Side chain replacements in a minibinder against an eL8/eL30 family protein

The target is a protein from Bacilli that contains a ribosomal protein eL8/eL30/eS12/Gadd45 domain. Its binding site spans a mostly polar helix, the loop that follows it, and the C-terminal helix.

Target sequence: MNRTKALNMLGLAMRAGKLVTGEEMTLKEIRNEKAALIILASDAGKNTQKKIKDKSSYYEIPLLDAFSTDEISAAIGKPRMVIGILDQGFARKVQELILG

Starting minibinder, 92 residues: SRLERKAARYAKKTLRALQKGKIRRAVKFAKKLIRVALKNPKDPQGYRYLLTFAALFKVAAPRSPKKERRRLLKAAKELKKAAKKIRKALSQ

Co-folded model of the target and the binder:
């Protein structure tokens, strides 16, 4: 896994306006079928994990939980446990970097 | 539960094998993951593993040698087919 490059890619996607961040906004875009990939903090609380994971299952959106809250927050410049990637190209690149 | 722990274990092994470029091993663990998920169709986590690995195998395929690319694409279809089976059983 190229952890640093994957986190940098989240930062790029944030600056390009291709992310939604936070639980409520991510759930909204999941329901609208605009999320291509969900990033969920590995250390998110049980209630948050359940909500996001249930929507991932219902709407058939891939979910990755490889990064902590601190890593995600540092990468995007704001404290967040949940991110939706809205762009297929950025989602593919993040997945490629997870694979290494 | 026991099936939930097995699914998590096979998901971990599948991911590690993909990350190391061990494609035959990744496909082997993905098939075990499918079997376990189908035995416990009410577990939404098993279903999510199938969706995630179907997507990851498709991402891995064009980066792989031609022979292993075919294995990955075939396994991605199997993962997706199993996911569709579980979705139908969940009646959502």
């Amino acid at each position: 896994m190229n952890r640093t490059k994957a986190l940098n890619m989240l930062g790029l996607a944030m600056r390009a306006g291709k992310l939604v961040t936070g639980e409520e906004m991510t759930l909204k875009e999941i329901r609208n079928e605009k999320a291509a990939l969900i990033i969920l903090a590995s250390d998110a609380g049980k209630n948050t994990q359940k909500k996001i994971k249930d929507k991932s299952s219902y709407y058939e959106i891939p979910l990755l939980d490889a990064f902590s809250t601190d890593e995600i927050s540092a990468a995007i410049g704001k404290p967040r446990m949940v991110i939706g990637i809205l762009d297929q190209g950025f989602a593919r690149k993040v997945q490629e970097l997870i694979l290494g | 539960s026991r099936l939930e722990r097995k699914a998590a274990r096979y998901a971990k092994k599948t991911l590690r094998a993909l990350q190391k470029g061990k494609i035959r091993r990744a496909v082997k663990f993905a098939k075990k993951l499918i079997r376990v998920a189908l035995k416990n169709p009410k577990d939404p986590q098993g279903y999510r593993y199938l969706l995630t690995f179907a997507a990851l195998f498709k991402v891995a395929a064009p980066r792989s040698p031609k022979k292993e690319r075919r294995r990955l694409l075939k396994a991605a279809k199997e993962l997706k087919k199993a996911a569709k089976k579980i979705r139908k059983a969940l009646s959502q």

All structures and outcomes here are computed, and none is a laboratory measurement. Each variant is made from the current lead, meaning the best design so far, and is compared with it. Replacements carry forward only when a variant becomes the lead.

The binder works mainly through its third helix, which runs past target Lys53, Ser57, Glu60 and Pro62 to Gln95 and Leu99. Its first helix also meets Leu99, and its fourth reaches Glu60.

With glutamate in place of binder Arg87, predicted affinity falls. This fourth-helix arginine forms a salt bridge with target Glu60 and a hydrogen bond to the backbone of Tyr58. The variant has no reliable bound pose, but setting one acid beside another probably turns attraction into repulsion.

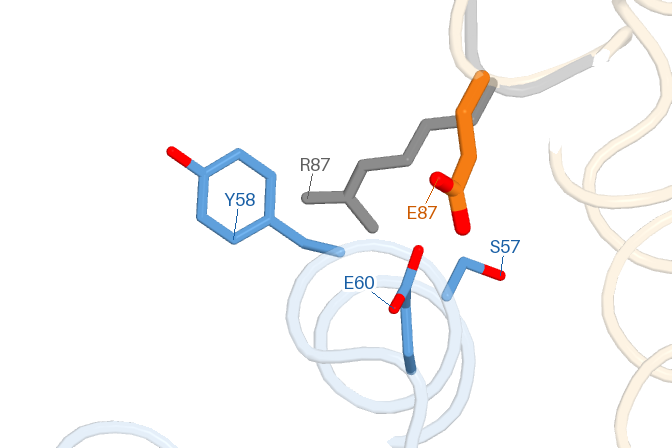
Glutamate in place of Arg87, overlaid on the lead's pose, with the old side chain gray, the new one orange, and target Ser57, Tyr58 and Glu60 blue. Each close-up shows one of several predicted models, with close polar atoms joined by dashes; the text goes by what most predictions agree on, which may be fewer bonds.

Lysines in place of both Leu51 and Gln92 are computed to be unfavorable. Leu51, in the third helix, rests against target Glu60, while Gln92 at the binder's tail has no lasting contact. Position 51 may prefer a nonpolar side chain despite the nearby acid, though the pose is uncertain and the two effects cannot be separated.

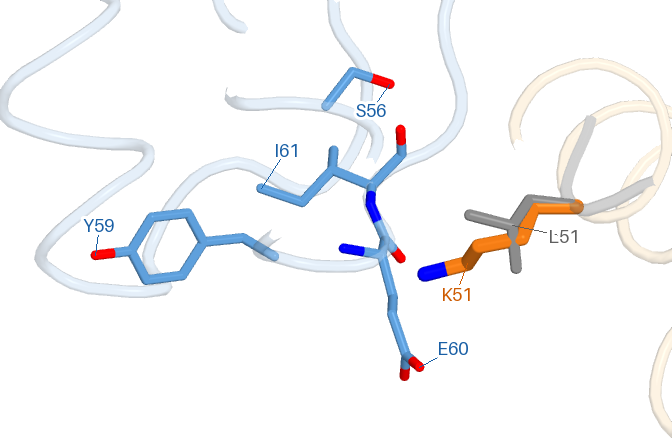
Lysine in place of Leu51, overlaid on the lead's pose near target Ser56, Tyr59, Glu60 and Ile61.

Predicted affinity falls with leucine in place of Arg48. From the third helix, the arginine lies against target Lys53 and Ser57, hydrogen bonding to the serine and to the lysine's backbone. A leucine side chain can make neither bond, which may be why no clear pose emerges.

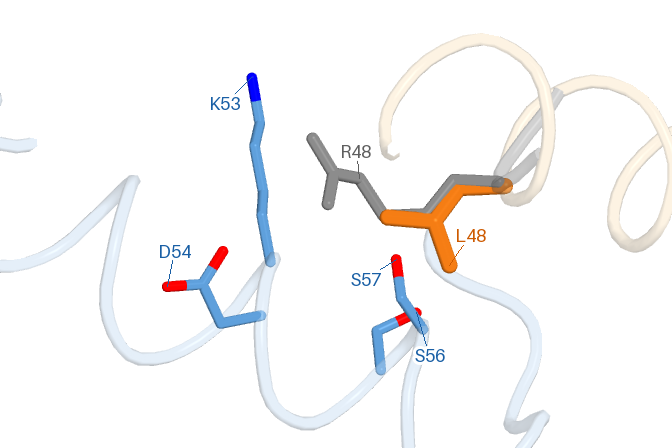
Leucine in place of Arg48, overlaid on the lead's pose near target Lys53, Asp54, Ser56 and Ser57.

Isoleucine in place of Thr52 is computed to be unfavorable. This third-helix threonine only grazes target Pro62, Leu63 and Leu64, and the variant cannot be placed with confidence. Such light contacts explain little, although the threonine's small size or its hydroxyl could matter beside the loop.

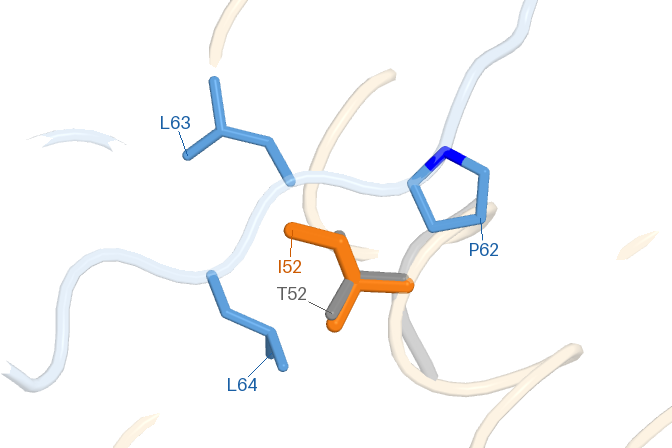
Isoleucine in place of Thr52, overlaid on the lead's pose near target Pro62, Leu63 and Leu64.

The next variant has isoleucine in place of Leu51 and alanine in place of Arg87, and its predicted affinity falls. Both original residues touch target Glu60. Alanine cannot supply the arginine's salt bridge or hydrogen bond, but there is no dependable pose, and this pair alone does not show which replacement is responsible.

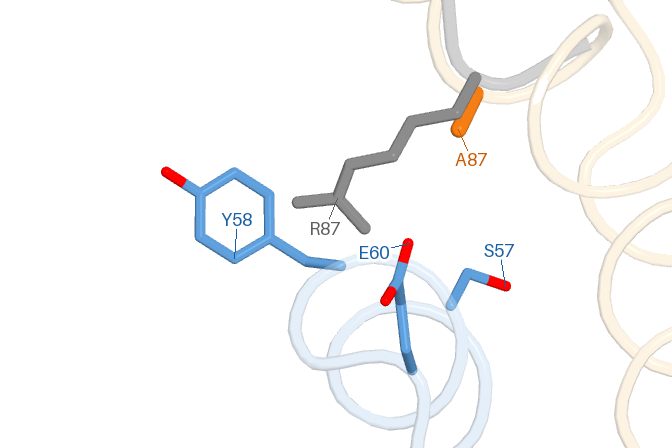
Alanine in place of Arg87, overlaid on the lead's pose near target Ser57, Tyr58 and Glu60.

With isoleucine in place of binder Ala60, predicted affinity falls. The alanine sits late in the third helix, just brushing target Leu99. A larger side chain might crowd this junction or disturb the binder's own packing, though the modelled complex is too uncertain to show either.

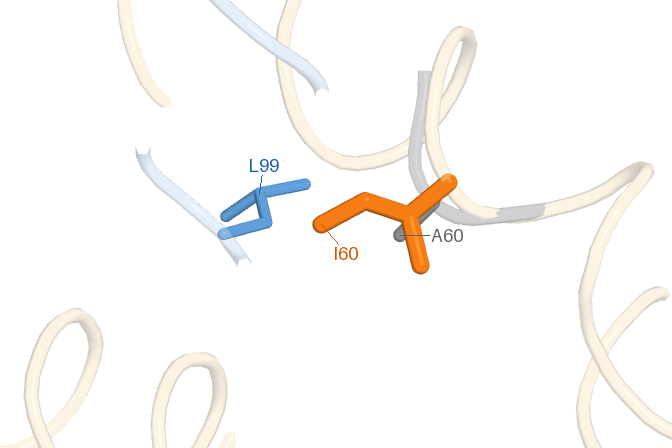
Isoleucine in place of Ala60, overlaid on the lead's pose near target Leu99.

Leucine in place of Ala60, together with methionine in place of Arg87, is computed to be unfavorable. One adds bulk near target Leu99, and the other removes the charge that pairs with target Glu60. No convincing pose results, and either change could be the cause.

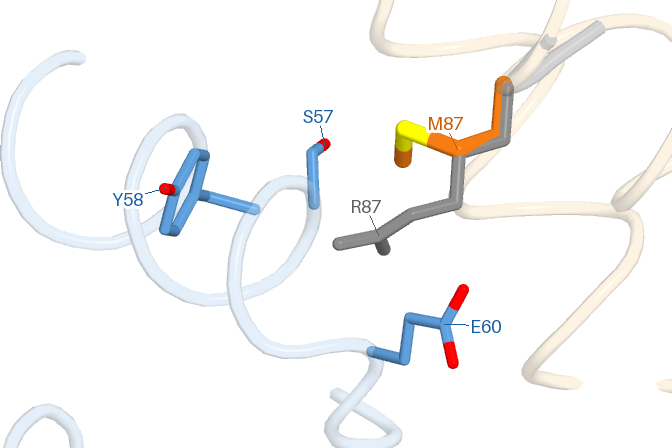
Methionine in place of Arg87, overlaid on the lead's pose near target Ser57, Tyr58 and Glu60.

With isoleucine in place of Leu51 on its own, predicted affinity rises sharply, and this variant becomes the current lead. Isoleucine lies against target Glu60 just as leucine does. Nearby, binder Arg48 loses its hydrogen bond to the backbone of target Lys53 and sits close to that residue's positive charge. These contacts do not explain the gain, though a side chain that branches nearer the backbone may fit the loop better. The result also points to Ala87 as the liability in the earlier pairing with Ile51.

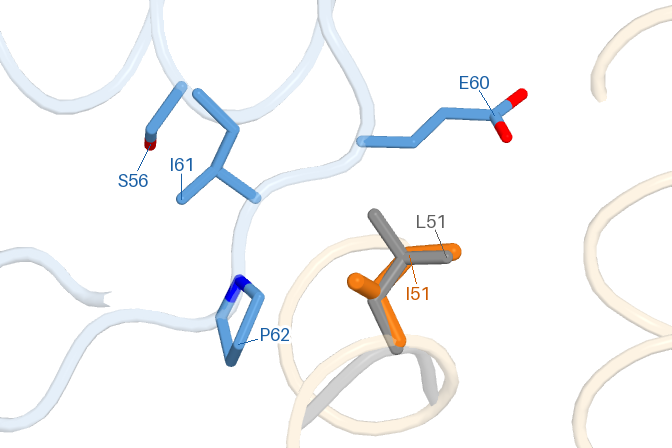
Isoleucine in place of Leu51, with target Ser56, Glu60, Ile61 and Pro62.

Threonine in place of Arg48, combined with lysine in place of Glu78, is computed to be strongly unfavorable. In the current lead, Arg48 leans on target Lys53 and hydrogen bonds to Ser57, whereas Glu78 in the fourth helix has no consistent target contact. Shortening residue 48 is the more plausible cause, but it is not isolated here and the pose is unresolved.

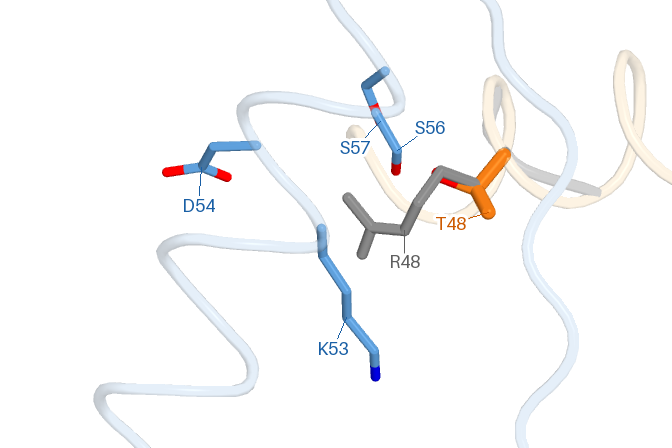
Threonine in place of Arg48, overlaid on the lead's pose near target Lys53, Asp54, Ser56 and Ser57.

Predicted affinity falls steeply with tyrosine in place of Gln19. This first-helix glutamine hydrogen bonds to the backbone of target Ile98 and touches Leu99. The variant finds no trustworthy pose, perhaps because a rigid ring cannot put a hydrogen bond donor where the slimmer amide does.

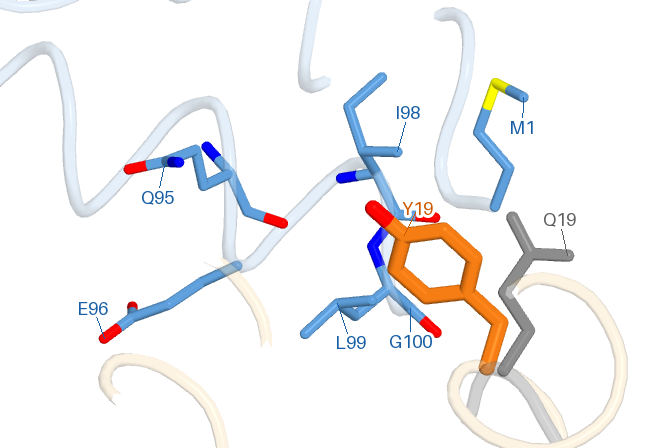
Tyrosine in place of Gln19, overlaid on the lead's pose near target Met1, Gln95, Glu96, Ile98, Leu99 and Gly100.

Leucine in place of Arg48, now alongside Ile51, is computed to be highly unfavorable. It removes a like charge next to target Lys53, but also the side chain that hydrogen bonds to Ser57, and the binder's placement becomes uncertain. Arginine's reach and polar end appear to outweigh any repulsion.

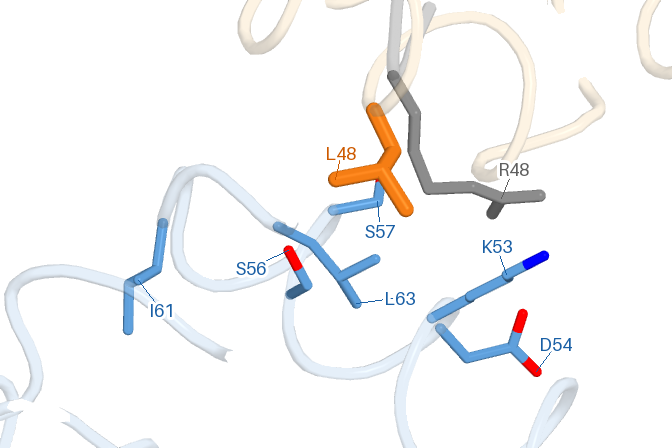
Leucine in place of Arg48, with target Lys53, Asp54, Ser56, Ser57, Ile61 and Leu63.

With lysine in place of Thr52, predicted affinity falls by a wide margin. In the current lead, the threonine hydrogen bonds to the backbone of target Leu63, while lysine keeps no stable contact with the target. Taken with the isoleucine result, this suggests that a short polar side chain suits the loop's backbone.

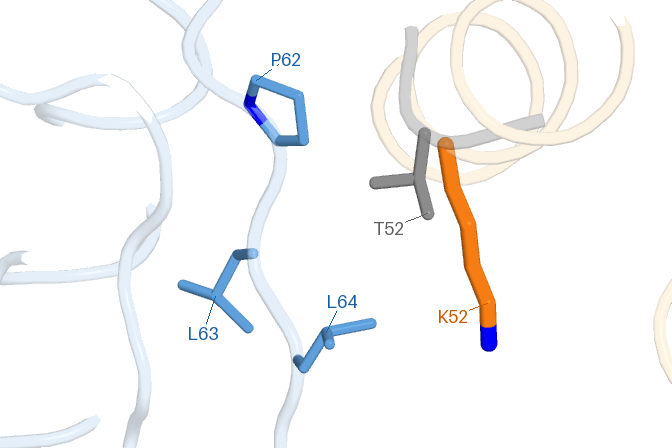
Lysine in place of Thr52, with target Pro62, Leu63 and Leu64.

Aspartate in place of Gln45 and threonine in place of Tyr47 are together computed to be strongly favorable, and both join Ile51 in the current lead. They sit early in the third helix. Thr47 keeps the tyrosine's contact with target Ser57 but loses its hydrogen bond to Glu60, and Asp45, like the glutamine, only skims target Lys53. Their neighbors gain contacts: binder Pro44 and Arg48 make backbone hydrogen bonds to target Ser57, and Arg48 meets Ser56. Losing the ring may let the helix settle closer, and an acid may suit the nearby lysine, but neither replacement can be credited alone.

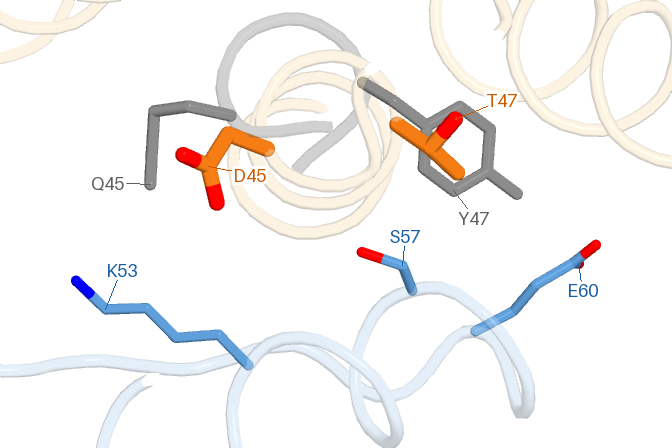
Threonine in place of Tyr47 and aspartate in place of Gln45, with target Lys53, Ser57 and Glu60.

With leucine in place of Ala55, predicted affinity falls sharply. The alanine, midway along the third helix, sits against target Pro62. Leucine keeps that contact and reaches Gln95, while binder Val59 trades target Arg92 for Leu99. Binder Ile51 also loses touch with target Ile61, and Arg48 loses its backbone hydrogen bond to Ser57. The extra bulk probably shifts the helix out of its close fit.

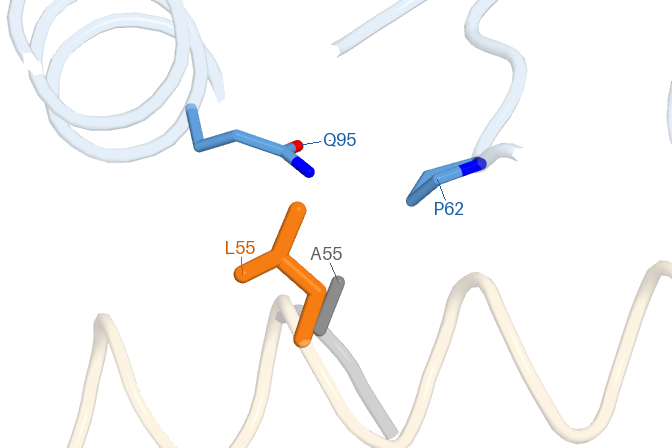
Leucine in place of Ala55, with target Pro62 and Gln95.

Aspartate in place of Pro44, at the start of the third helix, is computed to be unfavorable. The backbone hydrogen bond to target Ser57 survives, but the new carboxylate lies close to target Asp54. Repulsion between the acids is the likely cost.

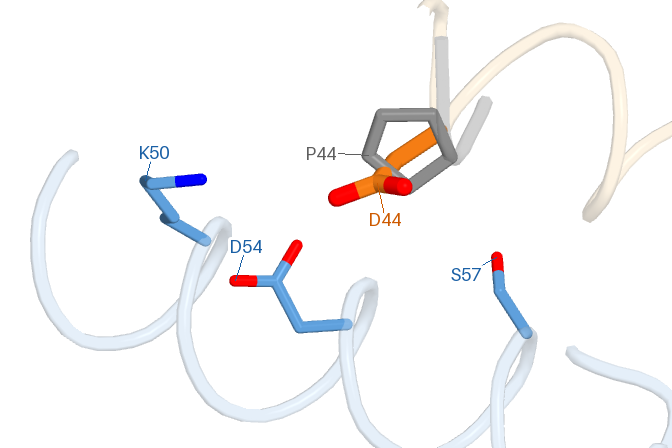
Aspartate in place of Pro44, with target Lys50, Asp54 and Ser57.

Arginine in place of Lys84 and methionine in place of Arg87 leave predicted affinity about level, so the current lead stays. On the fourth helix, Arg84 keeps the lysine's salt bridge to target Glu60 and also presses against that residue. Met87 still touches target Tyr58 and Glu60, without the hydrogen bond to the Tyr58 backbone. Elsewhere, binder Asp45 and Arg48 gain salt bridges to target Lys53 and Asp65, respectively, while Pro44 loses its bond to Ser57, Arg48 leaves Ser56, and Ile51 leaves Pro62. Gains and losses may cancel, and the charge at 87 seems dispensable in this setting.

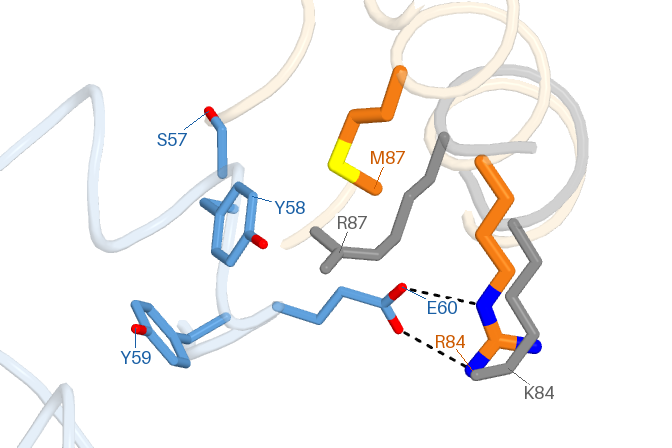
Methionine in place of Arg87 and arginine in place of Lys84, with target Ser57, Tyr58, Tyr59 and Glu60.

With lysine in place of Thr47, predicted affinity rises, giving a new lead. Threonine contacts only target Ser57. Lysine keeps that contact, hydrogen bonds to the serine's backbone, and lies along Glu60 to form a salt bridge. Binder Arg48 now rests on Ser57 but loses its backbone hydrogen bond there, and Arg87 loses its bond to the backbone of target Tyr58. A flexible, positive side chain that reaches the acid apparently more than repays those losses.

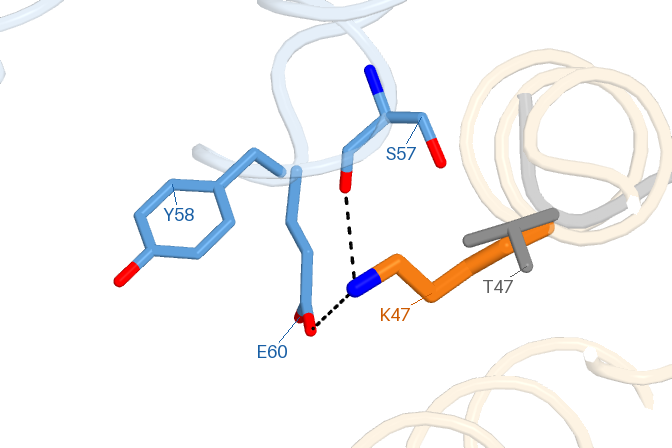
Lysine in place of Thr47, with target Ser57, Tyr58 and Glu60.

That variant is the best of the series, with predicted affinity far above the starting design's and a confidently modelled interface. It carries aspartate in place of Gln45, lysine in place of Tyr47 and isoleucine in place of Leu51.

Final sequence: SRLERKAARYAKKTLRALQKGKIRRAVKFAKKLIRVALKNPKDPDGKRYLITFAALFKVAAPRSPKKERRRLLKAAKELKKAAKKIRKALSQ

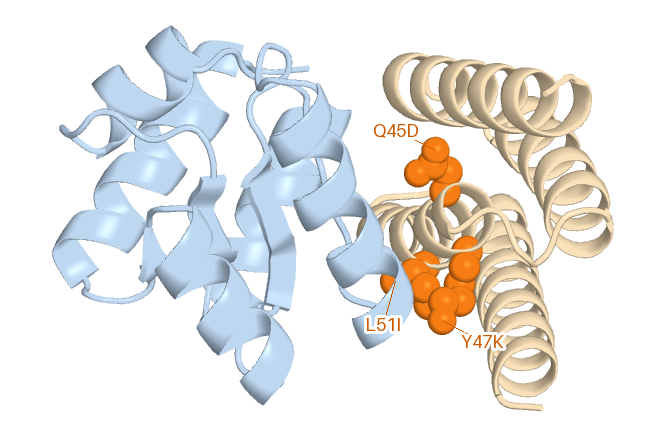
The final complex, with the target pale blue, the binder pale orange, and side chains that differ from the start as orange spheres.

Against this target, the predictions favor a third helix that fits closely along the loop. That means isoleucine at binder position 51 against target Glu60, Ile61 and Pro62, threonine at 52 for the Leu63 backbone, and a small alanine at 55 over Pro62. On the polar side, they favor lysine at 47 for target Ser57 and Glu60, and a long arginine at 48 across Lys53, Ser56, Ser57 and Leu63. Positive charge from the fourth helix also appears to suit Glu60, while Asp45 is supported only as part of a pair.

At the other end, binder Leu18 and Leu56 cover target Leu99, Val59 lies along the C-terminal helix, and Gln19 and Arg63 hydrogen bond to the target's terminal backbone. Of these, only Gln19 is tested by a replacement. The predictions argue against acids facing target Asp54 or Glu60, a shorter side chain at binder position 48, and extra bulk at 19, 52, 55 or 60.